# Antibody mutations against a HicA family toxin

The target is a type II toxin-antitoxin system HicA family toxin: MKPPLLSGNEIIHAFLRAGYIKVGQRGSHVKLFLPAEQITLVVPNHREVDRWTLKGILKDAGIPVEKFIQLLK

The starting antibody Fv, numbered sequentially along each chain: VH: QVQLVQSGAEVKKPGASVKVSCKASGYNRKGNIIHWVRQAPGQGLEWIGKIMTFFEYAHFNQKFEDRATLTVDRSTSTVYMELSSLRSEDTAVYYCAKSENLNLDYWGQGTTVTVSS VL: DIQMTQSPSSLSASVGDRVTITCRTSGNVKKGFAWYQQKPGKAPKLLIYNANKLADAVPSRFSGSGSGTDYTLTISSLQPEDFATYYCQHSTPYRSTFGGGTKVEIK

A model of the two together, with the target as the first chain:
């Protein structure tokens, strides 16, 4: 599955809606945490996030690209 | 404060399907993870699967992947577990549980499903 | 899938005894190890999470230890209310597995 090109802000906002909380940031890299599953994600807050990077983030979150895209507006 | 309230007992014939509900109440944050666990009479706990309610996406024990479906009604904070092609071996108490720290912190009261011919 | 071997399947003990229950995993377990207590007719109750941390309102006589493939639940001085069945659990973001259970009975 080919992930879309999204901004870091779009990715971060989607995970915040999903119940993640921001727990830190180093430079452009925002750290998100889901307490219920003890999942930590690191999202580069760039204007355009590499597709491979997004695929890796979604793998760590346990969510297929298709389900993630369905929740974007 | 979190409570999980399940639907009532079910009696089914082999080959039928059952759909058990689990309604969350209290302050729930977005991104709730609801698990389903069953326990046959005199047996141990068996994990069925879980649903990430925001994404409406589920992961299953391989044993159940072909017969189990998890869905959510976000407007009522209710999760549903449907198990099809029932057999007598599916007779069990079915629990829903909410994860807080990768662990099952809150449990529903259980729903007895009896499958008899 | 990770298999969980819990032992013993049952044990008899007296009030005041030290009780040890073990759980062994078939592979490297990186996240999510917990212990639960279940009394007849009731839903399970979380006792220990993250292998060694007490859940809220759990008495300090309960403790958990272990890493890698070997995990232990210890009750330092068994009380009458501790006669129950205990389950280990391993969880990942994708899957979860319970051990077979250990029934703790009065001697």
């Amino acid at each position: 599955m080919k992930p879309p090109l999204l901004s870091g802000n779009e990715i971060i906002h989607a995970f915040l809606r999903a119940g993640y909380i921001k727990v830190g940031q180093r430079g452009s890299h925002v750290k998100l945490f889901l307490p219920a599953e003890q999942i930590t994600l690191v999202v580069p807050n760039h204007r355009e996030v590499d597709r491979w990077t997004l695929k890796g983030i979604l793998k760590d979150a346990g969510i297929p690209v298709e389900k993630f895209i369905q929740l974007l507006k | 404060q979190v409570q999980l309230v399940q639907s009532g007992a079910e009696v089914k014939k082999p080959g039928a399907s059952v759909k058990v509900s689990c309604k969350a109440s209290g302050y729930n944050r977005k991104g709730n993870i609801i698990h389903w666990v069953r326990q046959a009479p005199g047996q141990g706990l068996e994990w069925i699967g879980k649903i990430m309610t925001f994404f409406e996406y589920a992961h299953f024990n391989q044993k159940f992947e072909d017969r189990a479906t998890l869905t959510v009604d976000r407007s009522t904070s209710t999760v549903y577990m449907e198990l099809s092609s029932l057999r007598s071996e599916d007779t069990a108490v079915y629990y829903c549980a909410k994860s807080e720290n990768l662990n099952l912190d809150y449990w529903g009261q259980g729903t007895t499903v009896t499958v008899s011919s | 899938d990770i298999q969980m071997t819990q032992s013993p399947s049952s044990l008899s003990a007296s009030v005041g005894d030290r009780v040890t229950i073990t759980c062994r995993t078939s592979g490297n377990v990186k996240k999510g190890f917990a212990w639960y207590q279940q009394k007849p007719g009731k839903a399970p109750k979380l006792l220990i999470y993250n292998a060694n941390k007490l859940a809220d309102a759990v008495p300090s006589r309960f403790s958990g230890s272990g890493s890698g493939t070997d995990y232990t639940l210890t009750i330092s001085s068994l009380q009458p209310e501790d006669f129950a069945t205990y389950y280990c659990q391993h969880s990942t973001p994708y899957r979860s597995t319970f051990g077979g259970g250990t029934k703790v009975e009065i001697k």

All structures and changes in binding described here are computed predictions, not measurements.

## Step 1

Q: What does light-chain P93K do in CDR-L3?

A: It is predicted to improve binding and becomes the reference. Like proline, lysine rests against target I39, but it also hydrogen-bonds to the target D60 backbone, probably helped by its reach. Light-chain Y94 loses its contacts with target K59 and G62.

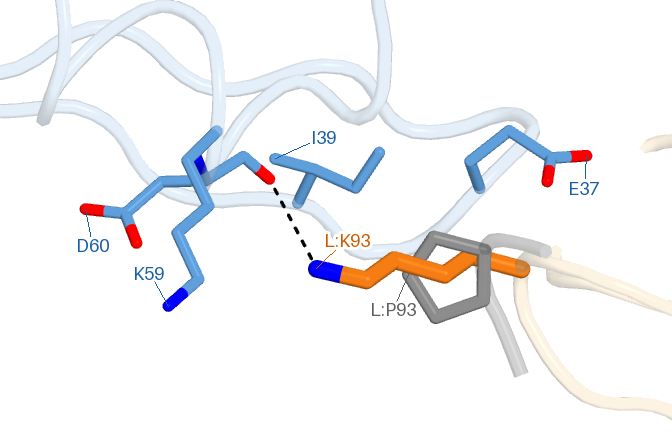
Light-chain P93K near target I39 and D60, with the old side chain gray, the new orange and target residues blue. In every panel, a dashed line is a polar contact in that particular model; the description keeps to bonds found in a majority of the models.

## Step 2

Q: How does heavy-chain R29K + light-chain K93I compare?

A: It ranks about level, so the reference stays. Neither residue at CDR-H1 position 29 engages the target steadily. Isoleucine keeps the target I39 contact but drops the D60 bond, while light-chain Y94 regains its contacts, perhaps compensating.

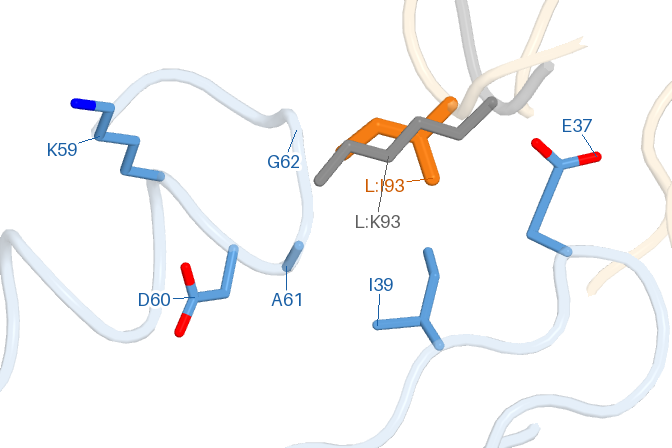
Light-chain K93I near target I39 and D60.

## Step 3

Q: What comes of heavy-chain F54Y in CDR-H2?

A: Predicted binding is essentially unchanged, and the mutation is not kept. Both rings lie against target R17, A18 and L71. Tyrosine adds a hydrogen bond to R17, which may be worth little in competition with water.

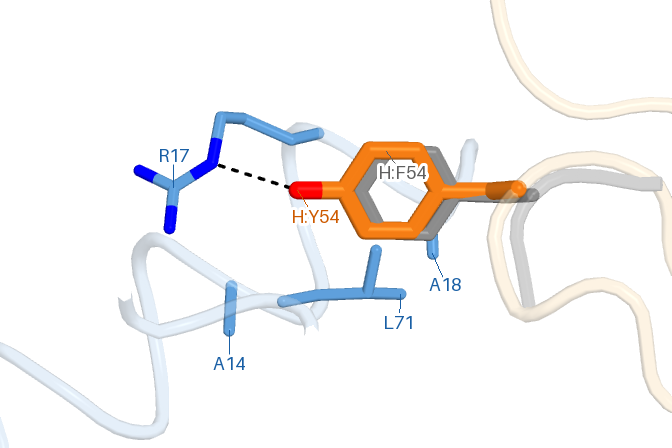
Heavy-chain F54Y beside target R17, A18 and L71.

## Step 4

Q: What about heavy-chain E100T + L102F + light-chain K93H?

A: This variant ranks lower and is dropped. In the reference, CDR-H3 residue L102 bonds backbone to backbone with target A36 and touches E37 and Q38, while heavy-chain E100 only grazes A36. The variant cannot be placed reliably on the target, so contacts cannot identify the cause.

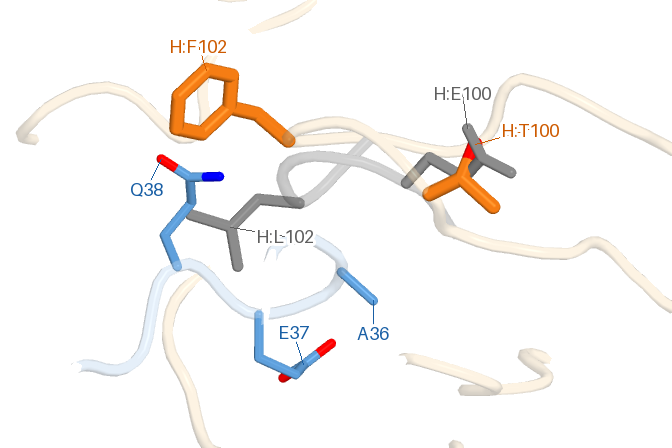
Heavy-chain L102F + E100T, overlaid on the reference pose, near target A36, E37 and Q38.

## Step 5

Q: What follows from heavy-chain N28T + N103A, in CDR-H1 and CDR-H3?

A: The pair scores above the reference and replaces it. Neither position holds a lasting target contact before or after. Light-chain K31 gains a hydrogen bond to the target Q38 backbone, so the benefit may be indirect.

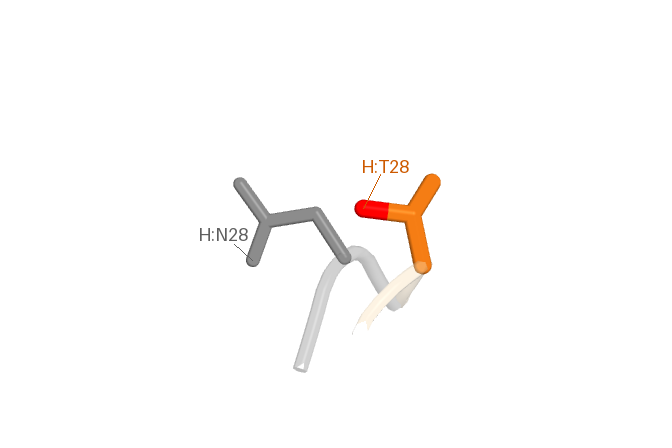
Heavy-chain N28T, with no target residue close enough to show.

## Step 6

Q: How does heavy-chain M52V + E100V fare?

A: It is expected to reduce affinity sharply and is discarded. In CDR-H2, methionine reaches target I63 and the shorter valine does not. Position 100 still skims target P35 and A36. Backbone hydrogen bonds from heavy-chain H59 to target G62 and light-chain K31 to target Q38 disappear, but neither mutation can be singled out.

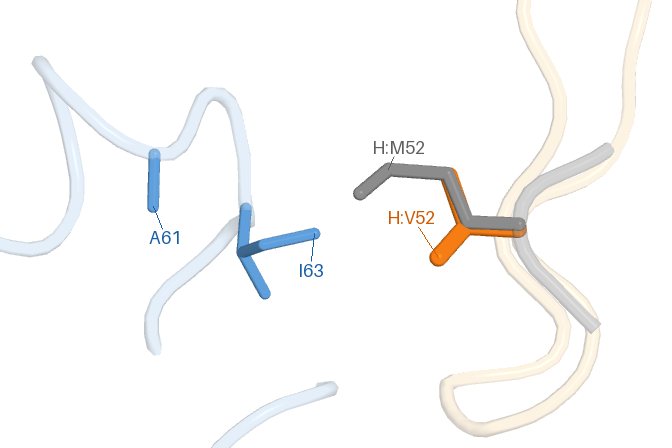
Heavy-chain M52V near target A61 and I63.

## Step 7

Q: And heavy-chain M52N + light-chain K93P?

A: This scores far below the reference, which stands. Asparagine also misses target I63. Proline keeps target I39 but gives up lysine's bonds to the K59 and D60 backbone. Reversing step 1 plausibly contributes to the loss.

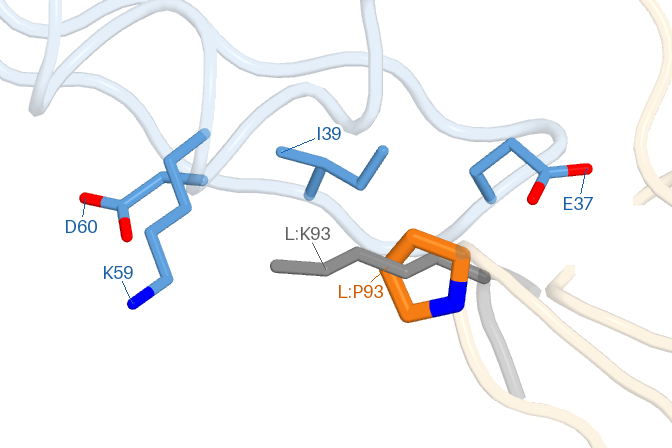
Light-chain K93P near target I39, K59 and D60.

## Step 8

Q: Where does heavy-chain N32L + M52D land?

A: It ranks higher and becomes the reference. Aspartate only brushes target I63, and CDR-H1 position 32 stays out of steady contact. Heavy-chain K30 now meets target G19, while heavy-chain H59 loses its bond to target G62. These contacts leave the gain unexplained, but they suggest that position 52 need not press against I63.

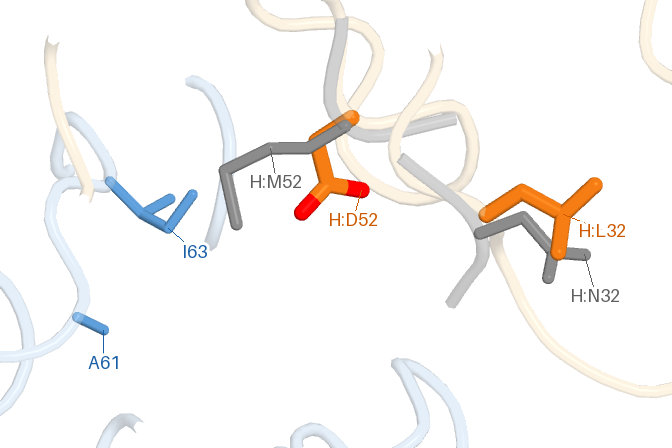
Heavy-chain M52D + N32L, with target A61 and I63.

## Step 9

Q: What happens with heavy-chain F54L + F55M + light-chain Y94R?

A: The combination is predicted to impair binding severely and is rejected. L54 retains only target A18. In CDR-H2, F55 fits among target F15, A18, I63, F68 and L71, whereas methionine meets I63, K67 and L71. Light-chain position 94 remains marginal, and light-chain K93 loses its bond to target D60. Poorer filling of the hydrophobic patch is a likely contributor.

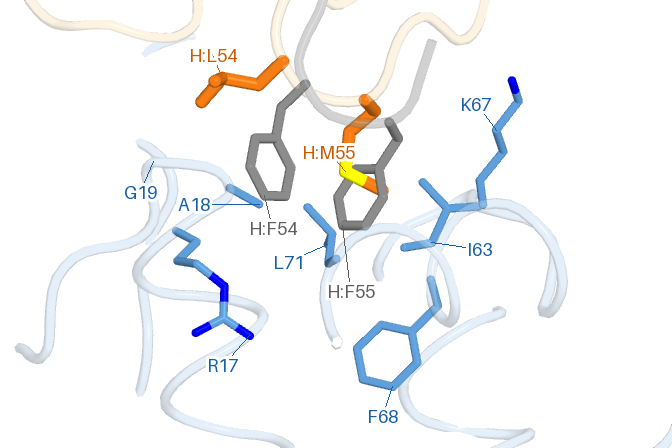
Heavy-chain F55M + F54L near target A18, I63, F68 and L71.

## Step 10

Q: What does heavy-chain K50M do in CDR-H2?

A: Expected affinity falls steeply, so lysine stays. Its salt bridge with target E37 vanishes, and neutral methionine finds no stable partner. A new hydrogen bond from heavy-chain H35 to E37 apparently cannot replace the charge pair.

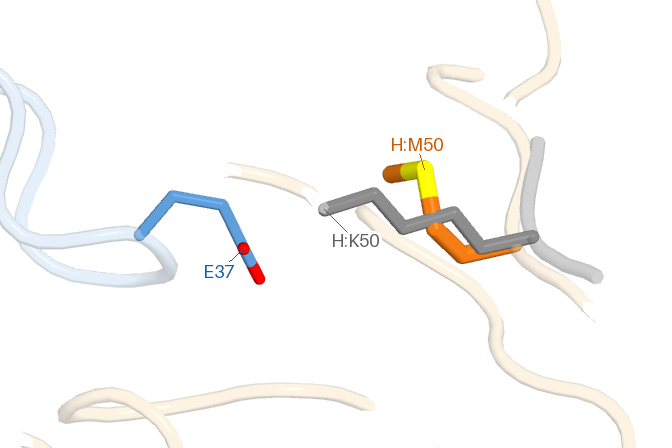
Heavy-chain K50M beside target E37.

## Step 11

Q: What is the effect of heavy-chain K30A in CDR-H1?

A: It is expected to enhance affinity and is carried forward. Lysine leans on target G19, while alanine only lightly meets R17, A18 and G19. No bond is gained, so the benefit may come from removing bulk or positive charge near R17.

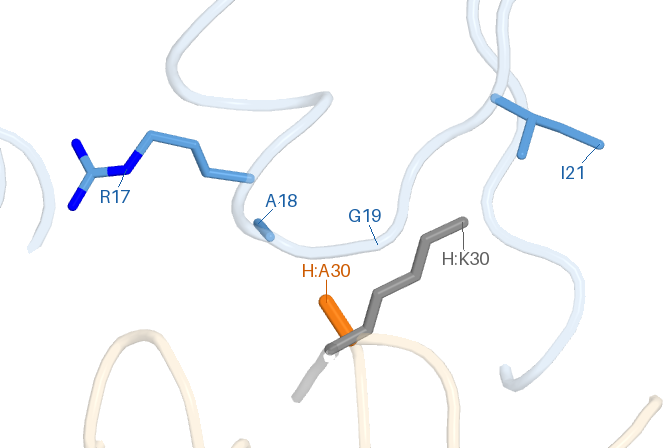
Heavy-chain K30A near target R17, A18 and G19.

## Step 12

Q: How does heavy-chain R29S + A30T + D52N rank?

A: It ranks lower and is set aside. Serine loses a faint contact with target P35, threonine settles against G19, and asparagine grazes A18 instead of I63. Heavy-chain G31 gains a backbone bond with target R17. Renewed bulk at position 30 would fit step 11, but the mutations are not separated.

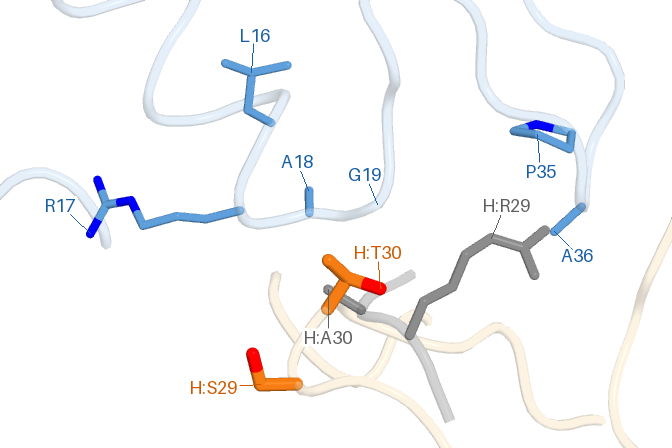
Heavy-chain A30T + R29S near target G19 and P35.

## Step 13

Q: What about heavy-chain F54S + E100F + N101M?

A: The trio is predicted to improve binding and becomes the reference. Serine keeps only target A18, and F100 remains peripheral. In CDR-H3, M101 preserves asparagine's backbone bonds with target P35 and A36, adds one to Q38, and lies across F33, P35 and Q38. Light-chain N50 also bonds to Q38. Methionine's nonpolar reach plausibly helps, though the credit is shared.

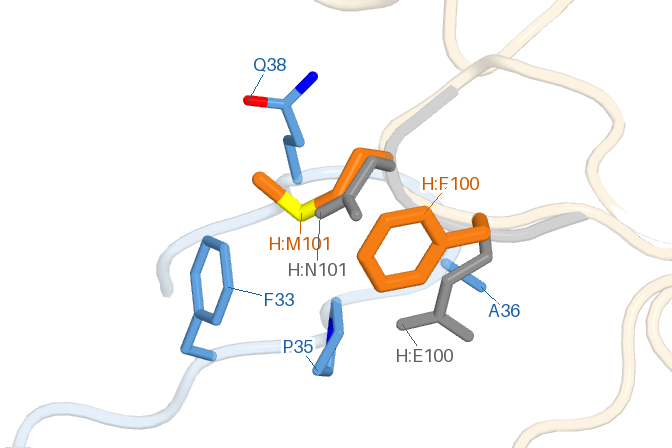
Heavy-chain N101M + E100F beside target F33, P35, A36 and Q38.

## Step 14

Q: How does heavy-chain F55N + light-chain Y94W do?

A: It scores below the reference and is not kept. Small, polar asparagine retains target K67 and L71 but loses F15, A18, I63 and F68. Tryptophan loses tyrosine's slight touch on target K59 and G62. As in step 9, the ring at position 55 seems to matter, although it never changes alone.

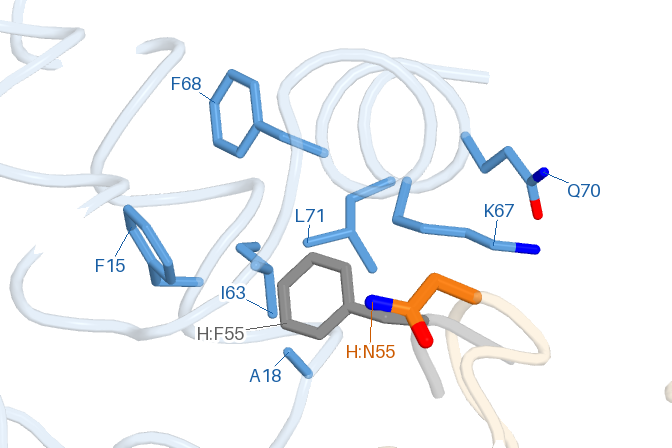
Heavy-chain F55N among target F15, I63, K67, F68 and L71.

## Step 15

Q: What does light-chain K93S do?

A: Binding is predicted to weaken, so lysine remains. Serine loses target I39, G62 and the D60 backbone bond, and merely grazes E37. It is probably too short for this site.

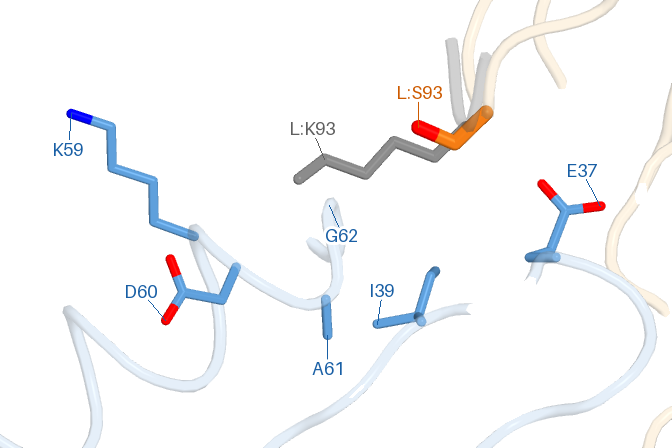
Light-chain K93S near target E37, I39, D60 and G62.

## The resulting design

The best design comes from step 13 and ranks far above the start, with a confidently predicted interface. It carries heavy-chain N28T + K30A + N32L + M52D + F54S + E100F + N101M + N103A and light-chain P93K.

Its sequence: VH: QVQLVQSGAEVKKPGASVKVSCKASGYTRAGLIIHWVRQAPGQGLEWIGKIDTSFEYAHFNQKFEDRATLTVDRSTSTVYMELSSLRSEDTAVYYCAKSFMLALDYWGQGTTVTVSS VL: DIQMTQSPSSLSASVGDRVTITCRTSGNVKKGFAWYQQKPGKAPKLLIYNANKLADAVPSRFSGSGSGTDYTLTISSLQPEDFATYYCQHSTKYRSTFGGGTKVEIK

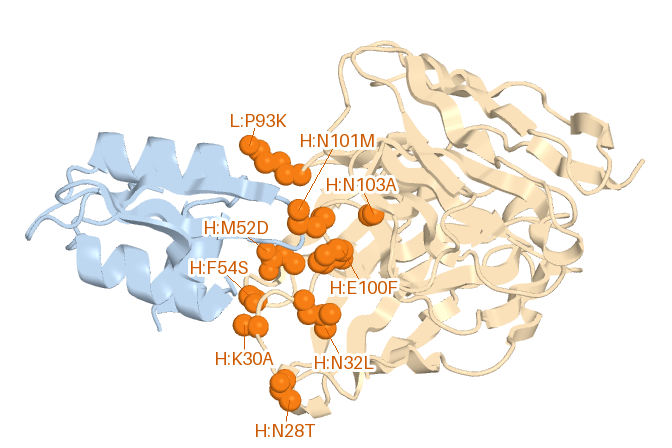
The final complex, with the target pale blue, the binder pale orange and mutated side chains as orange spheres.

## What this target wants

The predictions favor a positive charge at heavy-chain 50, opposite target E37, and an aromatic ring at heavy-chain 55, against the largely helical patch of target F15, A18, I63, F68 and L71. Heavy-chain 101 and 102 hold the target's P35–Q38 stretch through backbone bonds, with methionine and leucine adding nonpolar contact. Light-chain 93 favors lysine, reaching target I39 and the D60 backbone, though isoleucine ties in one combination.

Heavy-chain 30 does best small, and heavy-chain 54 can do without its ring. The predictions argue against neutralizing heavy-chain K50, putting serine or proline at light-chain 93 and, less directly, replacing heavy-chain F55. An added hydrogen bond alone does not guarantee better predicted binding.